Substitutions in a nanobody against a DUF4431 domain-containing protein

Target, a DUF4431 domain-containing protein from a Deltaproteobacteria bacterium: MKTLLALLALLTILPSAGHGQQQGWFHYDPSVSRIQGNLIQVTKYGKPTYGSEPETDEKVEVPILVLPTPIRVRTNPERRDALEPMTNVSFVQLIFPDDPAGNLKKYLDQTIVVSGTLALGRRGGHFTDVVMTVKVVNPTGKPL

Starting nanobody binder, numbered sequentially along its chain: EVQLVESGGGLVQAGGSLRLSCVASGITLSNSALAWYRQPPGNERDWVATITPSVTYYADSVKGRFTVSRDNAKNTLYLQMNSLEPEDTATYYCWDFNTDIWGQGTLVTVSS

Here is the predicted structure of the unmutated complex.
């Protein structure tokens, strides 16, 4: 009983005690998350070296959601494969698998709400520690 | 070749004010995202504030006391810090998201 309570306290009670907004954890894929922020587009170095040799690299335009408050992301506690938890996530690259070119110009510099699945940015072409594969974009930027 | 240089740190009494500057060279500070971070002694680097073309965001701990601004003509990002508290003691860094370049930092010490 005490051991179970200690495990639950470790997993569920340790949100930061900041008295502003206390935020819980978001969860990686397959959980669907909803986040809000300001959409920007930045130029980054792509293939083949992703910035190690920038003179030879392609330049790519990357959609980034800039969050008003950092989020924290982890694997669901019930999952067998634990991924590295990330804290202080303020920038999230958006990935649009059905429309890779994305029609994002109409949303630039706007506050939008996006829903999708979060993942660690482990691959070439990922420019933030946490990325989102987008399912839905809400162009109004109003609260849910 | 590409640098961000912070300045304006120092020792100040609690309740005082400081203005930090971050001057860019070798790049033009864009209208994308720029940020201030701070690292308290012996602790992890914490987010302070972000500025984009349309929004400015602040950490709850500094909201109402700190103001971020930029002067694109001077290629400079500013952090005005008012009503300083001892817990504001840290090395302050500016960061440009577009280039992923960090400054070297400027130390702020707030004495009680």
């Amino acid at each position: 009983m005490k051991t179970l309570l200690a495990l639950l306290a470790l997993l569920t009670i340790l949100p930061s005690a900041g008295h502003g907004q206390q935020q819980g954890w978001f969860h990686y894929d397959p959980s669907v998350s909803r986040i809000q922020g300001n959409l920007i587009q930045v130029t980054k170095y792509g293939k083949p070296t992703y910035g190690s040799e920038p003179e030879t690299d392609e330049k790519v335009e990357v959609p980034i959601l800039v969050l008003p408050t950092p989020i924290r992301v982890r694997t669901n506690p019930e999952r067998r494969d634990a991924l590295e938890p990330m804290t202080n996530v303020s920038f999230v690259q958006l990935i649009f698998p059905d429309d890779p070119a994305g029609n994002l110009k109409k949303y630039l510099d706007q506050t939008i709400v996006v829903s999708g699945t979060l993942a660690l940015g482990r691959r070439g072409g990922h420019f933030t520690d946490v990325v989102m594969t987008v399912k839905v974009v809400n162009p109004t930027g109003k609260p849910l | 070749e590409v640098q961000l240089v912070e300045s304006g740190g120092g020792l100040v009494q609690a309740g005082g004010s400081l203005r930090l500057s971050c001057v860019a060279s070798g790049i033009t500070l864009s209208n994308s995202a720029l940020a201030w971070y701070r690292q308290p002694p012996g602790n992890e680097r914490d987010w302070v504030a972000t500025i984009t073309p349309s929004v400015t965001y602040y950490a709850d701990s500094v909201k109402g006391r700190f103001t971020v601004s930029r002067d694109n003509a001077k290629n400079t990002l500013y952090l005005q810090m008012n009503s300083l508290e001892p817990e504001d003691t840290a090395t302050y860094y500016c960061w440009d998201f577009n280039t992923d370049i960090w400054g070297q930092g400027t130390l702020v010490t707030v004495s009680s």

All structures and outcomes here are computed predictions about the binding interface, not measurements.

1. Does the substitution F97W change the binder's hold on the target? Prediction: Yes, it holds less well than the starting sequence, which remains the parent sequence. In the binder's CDR3 loop, F97 rests against target V42, K44, I64, F91 and T128, and its backbone hydrogen-bonds to K44. Tryptophan keeps those neighbours but loses the bond, perhaps because its larger ring displaces the backbone.

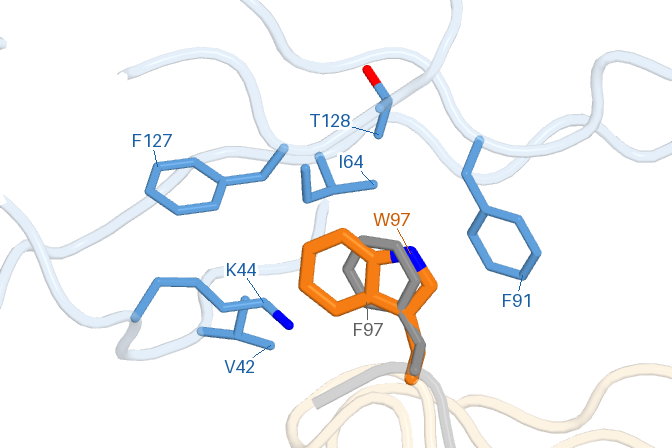
F97W, with the old side chain gray, the new one orange, and target V42, K44, I64, F91, F127 and T128 blue. Throughout, dashed lines are the polar contacts of just the one model drawn; some don't hold up in repeat predictions, and the text doesn't count them.

2. Would you expect T52Y to destabilise the complex? Prediction: Yes, severely. Binder T52, in CDR2, hydrogen-bonds to target N38 and packs against I40 and V66. Tyrosine keeps only I40 and bonds instead to the backbone of target Q41. The binder shifts, and its S54 loses a bond to the backbone of target D109, suggesting that the ring is too bulky here.

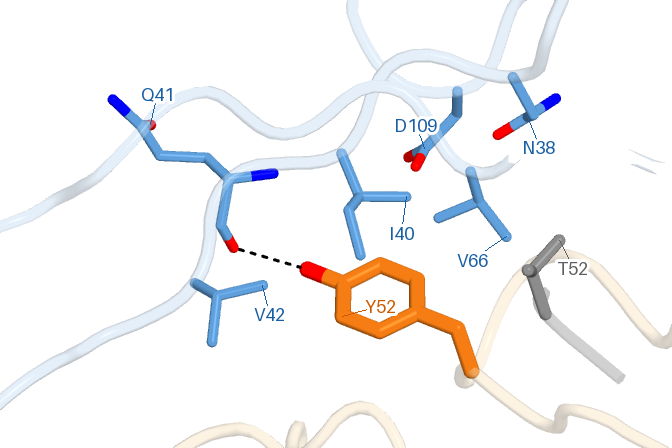
T52Y among target N38, I40, Q41, V42, V66 and D109.

3. Would Y57R be preferred over the parent sequence for engaging the target? Prediction: No, the parent sequence binds far better. Binder Y57, in CDR2, lies against target V66, L67 and P68. The arginine variant cannot be placed reliably, so its contacts are unknown, but a charged side chain plausibly suits this nonpolar patch poorly.

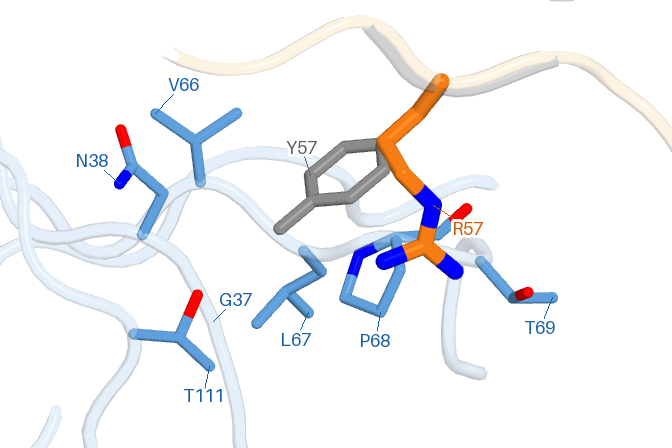
Y57R laid onto the parent sequence's pose, near target N38, V66, L67 and P68.

4. Does the S54R variant outperform the parent sequence at binding? Prediction: No, it underperforms. Binder S54, in CDR2, hydrogen-bonds to target N38 and the backbone of D109. Arginine merely leans on D109, forming no salt bridge. The pose moves and binder T52 also loses its bond to target N38, so lost polar contacts probably explain the decline.

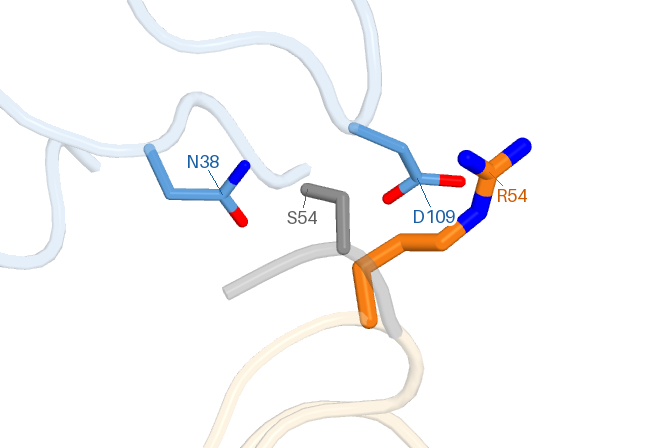
S54R beside target N38 and D109.

5. Would we regret ordering W95T, as far as binding goes? Prediction: Probably, since modelled binding gets worse. Binder W95, in CDR3, packs against target F91, whereas threonine makes no lasting contact. It seems too short to replace the contact between aromatic rings.

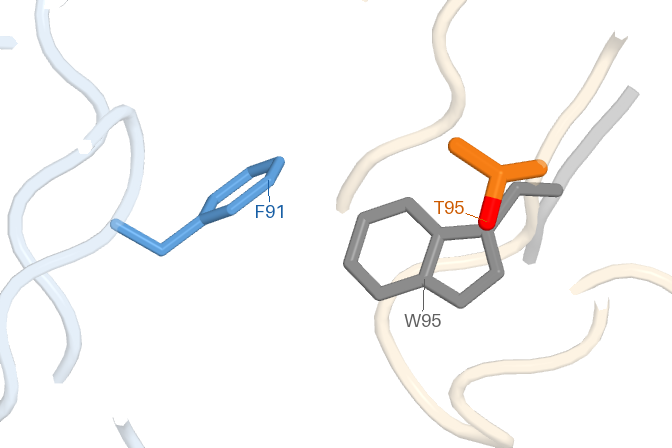
W95T beside target F91.

6. If we swap in V55H, does the binder hold on any differently? Prediction: Yes, it holds on better. In CDR2, valine's packing on target N38 gives way to a histidine that touches and hydrogen-bonds to target D109. The binder resettles: its A33 and Y37 meet target V42 and F91 respectively, and its E44 bonds to target T87. Meanwhile binder W47 leaves target P70, and binder T52 loses its bond to target N38 and its packing on V66. Both the new histidine bond and the new pose may contribute. V55H joins the parent sequence.

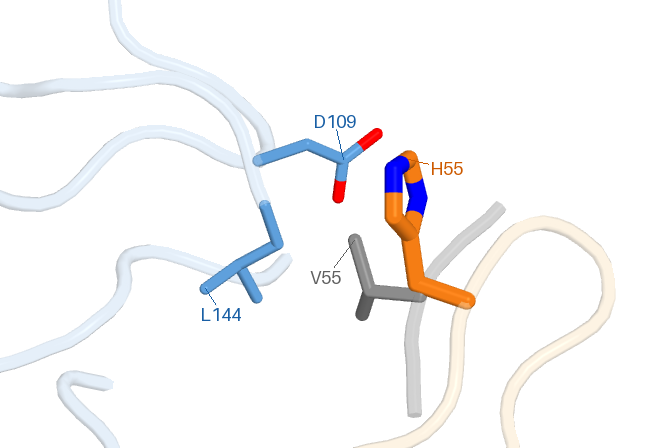
V55H near target D109 and L144, with the old binder laid onto the new pose.

7. Is Y57L likely to destabilise the complex? Prediction: Yes, by a large margin. In the current pose, binder Y57 packs against target N38 and I40 and hydrogen-bonds to D109. Leucine has neither the ring nor the hydroxyl, which this parent sequence may depend on, though the variant's pose is too uncertain to show what is lost.

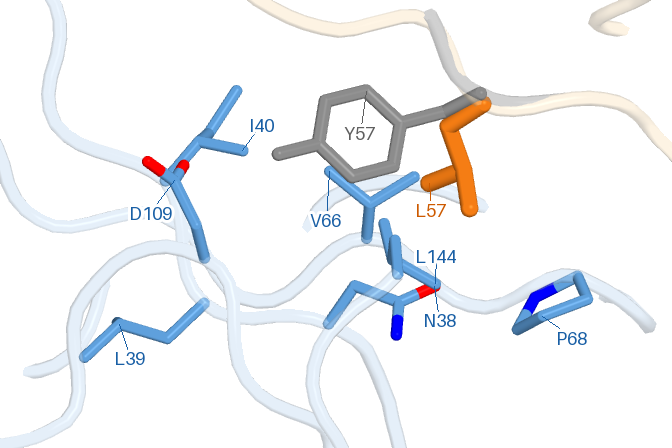
Y57L laid onto the parent sequence's pose, near target N38, I40, V66 and D109.

8. Is F97K preferable to the parent sequence for engaging the target? Prediction: No, the parent sequence binds much better. Binder F97 sits against target V42, K44 and I64, with its backbone bonded to K44. Lysine yields no dependable pose. A positive charge is probably unwelcome beside nonpolar side chains and another lysine.

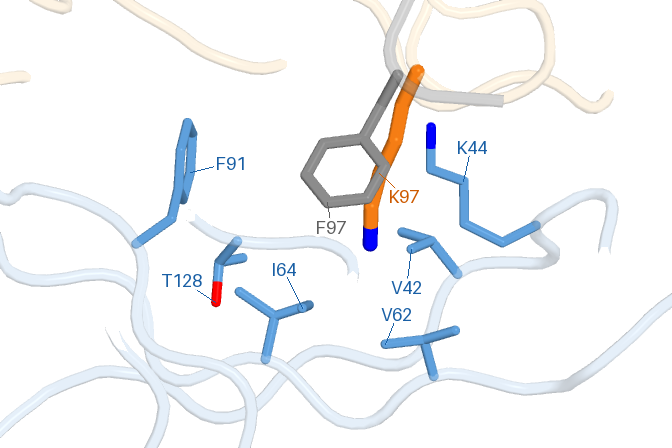
F97K laid onto the parent sequence's pose, near target V42, K44, I64 and F91.

9. Does S32R outdo the parent sequence at binding? Prediction: No, they perform alike. Binder S32, in CDR1, has no steady partner, and arginine only grazes target Y50, G51 and S52. Binder N98 trades a hydrogen bond to the backbone of target T43 for one from its own backbone to target K44, apparently with little net effect. Serine stays.

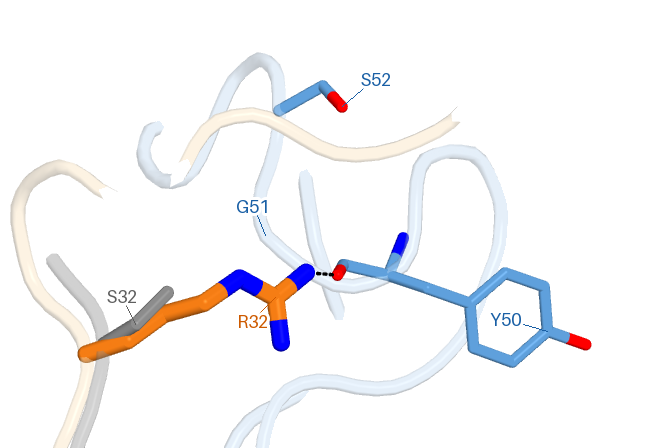
S32R near target Y50, G51 and S52, with the old binder laid onto the new pose.

10. Would ordering Y58G be a cause for regret? Prediction: Not really, as binding is about unchanged. Tyrosine and glycine at this CDR2 position both just brush target P68, so the ring appears to add little to the interface. The substitution is not carried forward.

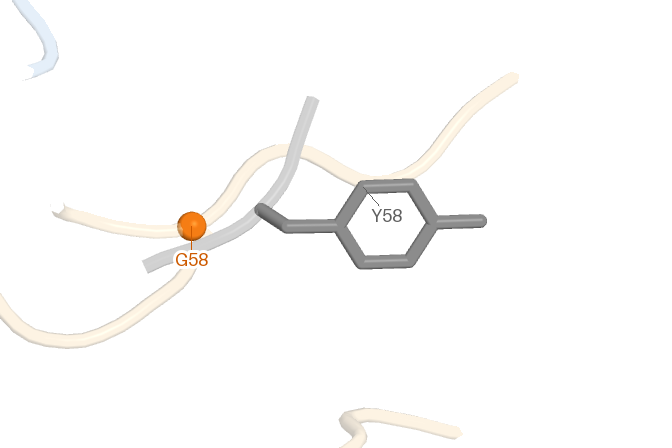
Y58G, with no target residue close enough to be drawn.

11. Does Y57F alter the binder's grip? Prediction: Yes, the grip weakens. Phenylalanine preserves the packing on target N38 and I40 but lacks the hydroxyl that bonds to D109. Binder Y37 also parts from target F91. The hydroxyl therefore seems useful in this parent sequence.

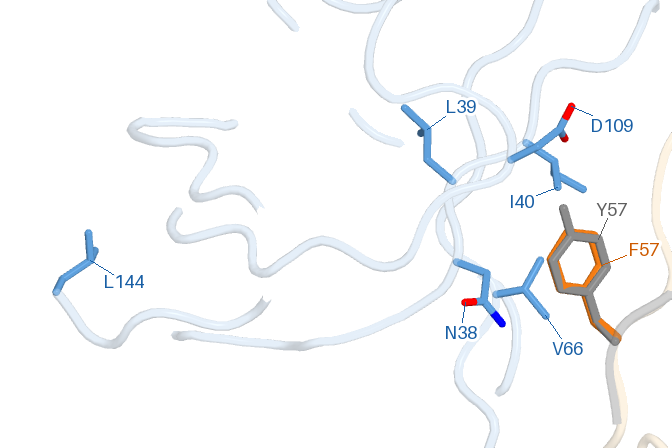
Y57F among target N38, I40, V66 and D109.

12. Should we expect S54L to destabilise the complex? Prediction: Yes, greatly. Binder S54 hydrogen-bonds to target D109, while leucine hardly reaches that residue. The likely cost lies in replacing a polar partner with a larger, greasy group beside a carboxylate.

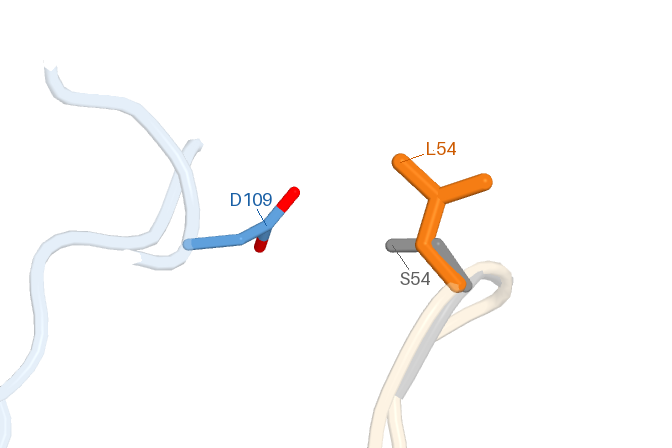
S54L beside target D109.

13. Would T50L be chosen over the parent sequence for engaging the target? Prediction: Yes, it binds better. Binder T50, in CDR2, only skims target F91, and leucine lightly touches I40 and V66 as well. A larger nonpolar side chain may fit this hydrophobic surface better, although such faint contacts do not fully explain the gain. The parent sequence now carries T50L and V55H.

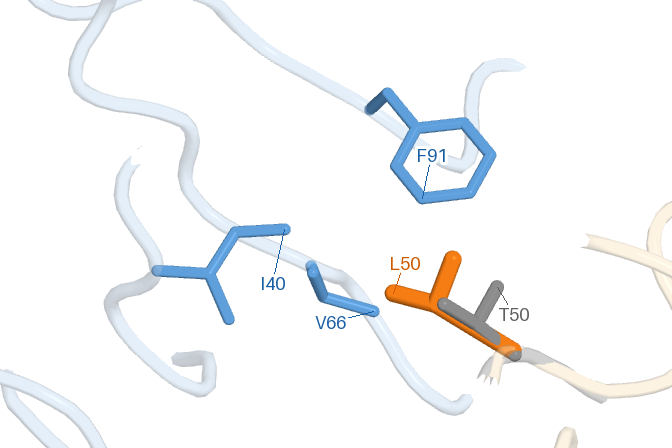
T50L facing target I40, V66 and F91.

14. Does the L50H variant outperform the parent sequence? Prediction: No, it falls far short. Binder L50 lies just within reach of target I40, V66 and F91, but with histidine no trustworthy pose emerges. A rigid, polar ring is presumably a poor match for those hydrophobic residues.

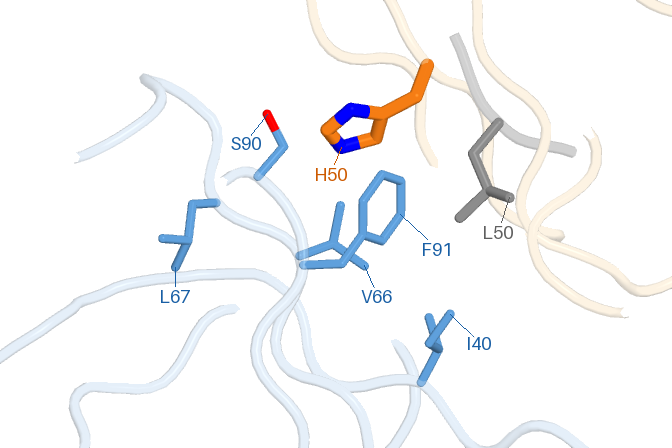
L50H near target I40, V66, L67, S90 and F91.

15. Is A59S a substitution we would regret ordering? Prediction: Not really, because binding stays much the same. Alanine at this CDR2 position makes only glancing contact with target P68. Serine does likewise, and its hydroxyl gains no bond to the target. Alanine is retained.

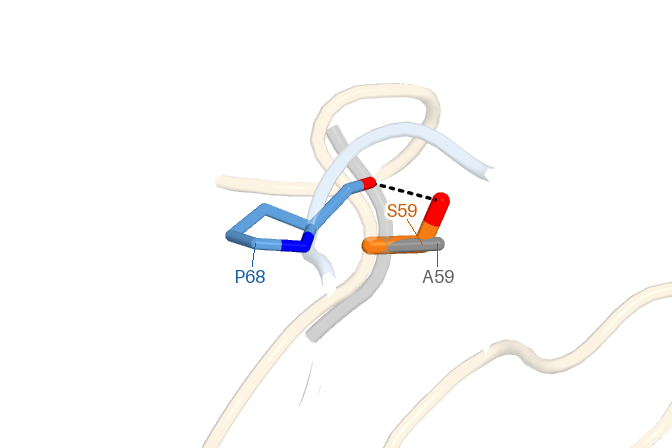
A59S beside target P68.

16. With S54K swapped in, does the binder hold the target any differently? Prediction: Not appreciably. Lysine replaces serine's hydrogen bond to target D109 with a salt bridge. However, binder Y57 loses its bond to that aspartate, and the backbone of binder R45 loses one to target N88. Gain and losses may cancel, and the parent sequence keeps serine.

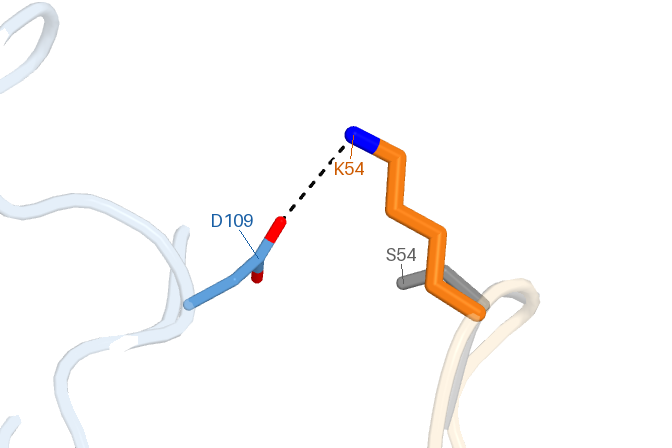
S54K beside target D109.

17. Would you expect Y57L, made in the current parent sequence, to destabilise the complex? Prediction: No, the complex is likely stabilised. Leucine gives up the bond to target D109 but keeps N38 and I40 and adds V66. In CDR1, binder T28 gains packing and a backbone hydrogen bond with target S52, and binder N31 meets target Y45. Binder A33 and Y37 leave target V42 and F91, and binder S54 loses its bond to target D109. Only T50L separates this sequence from variant 7, so the two leucines may cooperate on the surface around target I40 and V66. Y57L is carried forward.

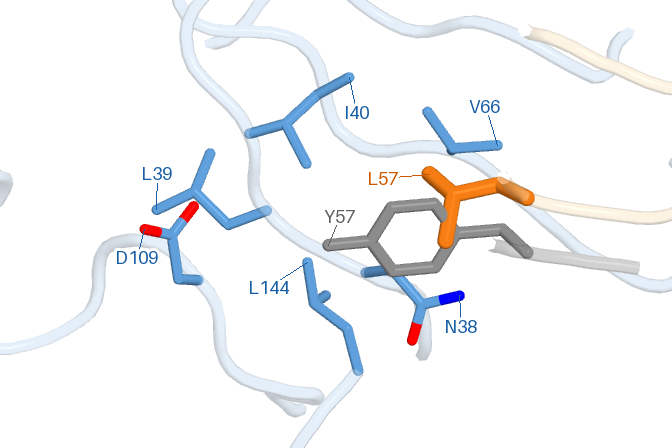
Y57L among target N38, I40, V66 and D109.

18. Would H55F be preferred over the parent sequence? Prediction: No, the parent sequence binds better. Both rings pack against target I40, but only histidine hydrogen-bonds to D109. Binder N31 and N98 also lose their packing on target Y45 and Y50 respectively. Together with V55H, this suggests that position 55 benefits from a polar group as opposed to bulk alone.

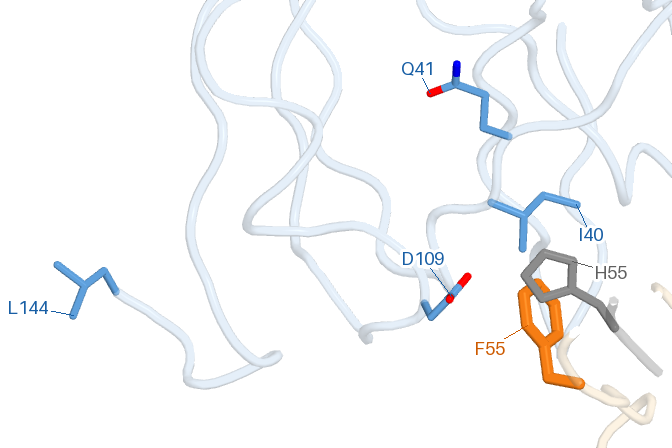
H55F near target I40, Q41, D109 and L144.

The best design overall is variant 17, which combines T50L, V55H and Y57L. Its interface is modelled with confidence, and it is predicted to bind far better than the starting nanobody.

Final sequence: EVQLVESGGGLVQAGGSLRLSCVASGITLSNSALAWYRQPPGNERDWVALITPSHTLYADSVKGRFTVSRDNAKNTLYLQMNSLEPEDTATYYCWDFNTDIWGQGTLVTVSS

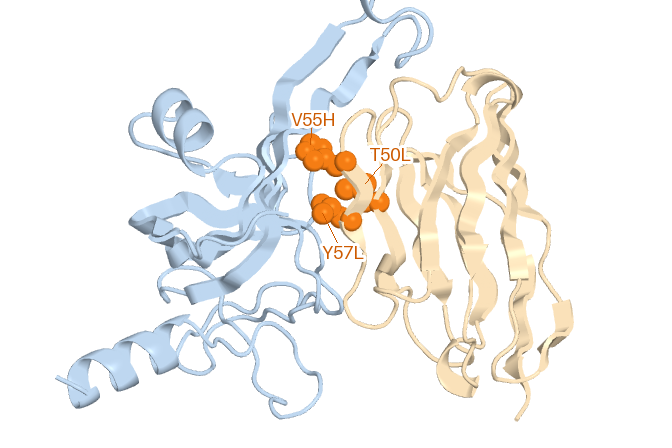
The whole final complex, with the target pale blue, the binder pale orange and the side chains of T50L, V55H and Y57L as orange spheres.

The predictions favor a binder whose CDR2 brings hydrophobic side chains to the target's nonpolar surface and a hydrogen-bonding partner to D109. Binder L50 meets target F91, binder L57 covers target N38, I40 and V66, and binder H55 bonds to target D109. Leucine at 57 is favored alongside L50; with T50, tyrosine does better.

In CDR3, they favor keeping binder W95 and F97, the latter lying against target V42, K44 and F127 in the final model. Binder T28, N31, N98 and T99 engage the target around Y45 and Y50 to S52. From the framework, binder E44, R45 and D46 bond to target T87 or N88, binder W47 rests on target V66, S90 and F91, and binder D60 holds target P68 and T69. No variant tests these supporting positions directly.

The predictions disfavor arginine at binder position 57, lysine or tryptophan at 97, tyrosine at 52, threonine at 95, histidine at 50, and the nonpolar valine or phenylalanine at 55. At 54, serine and lysine fare alike, while leucine and arginine do worse. The substitutions tried at 32, 58 and 59 make little difference. Each preference comes from a particular parent sequence and may change when a neighbouring residue does.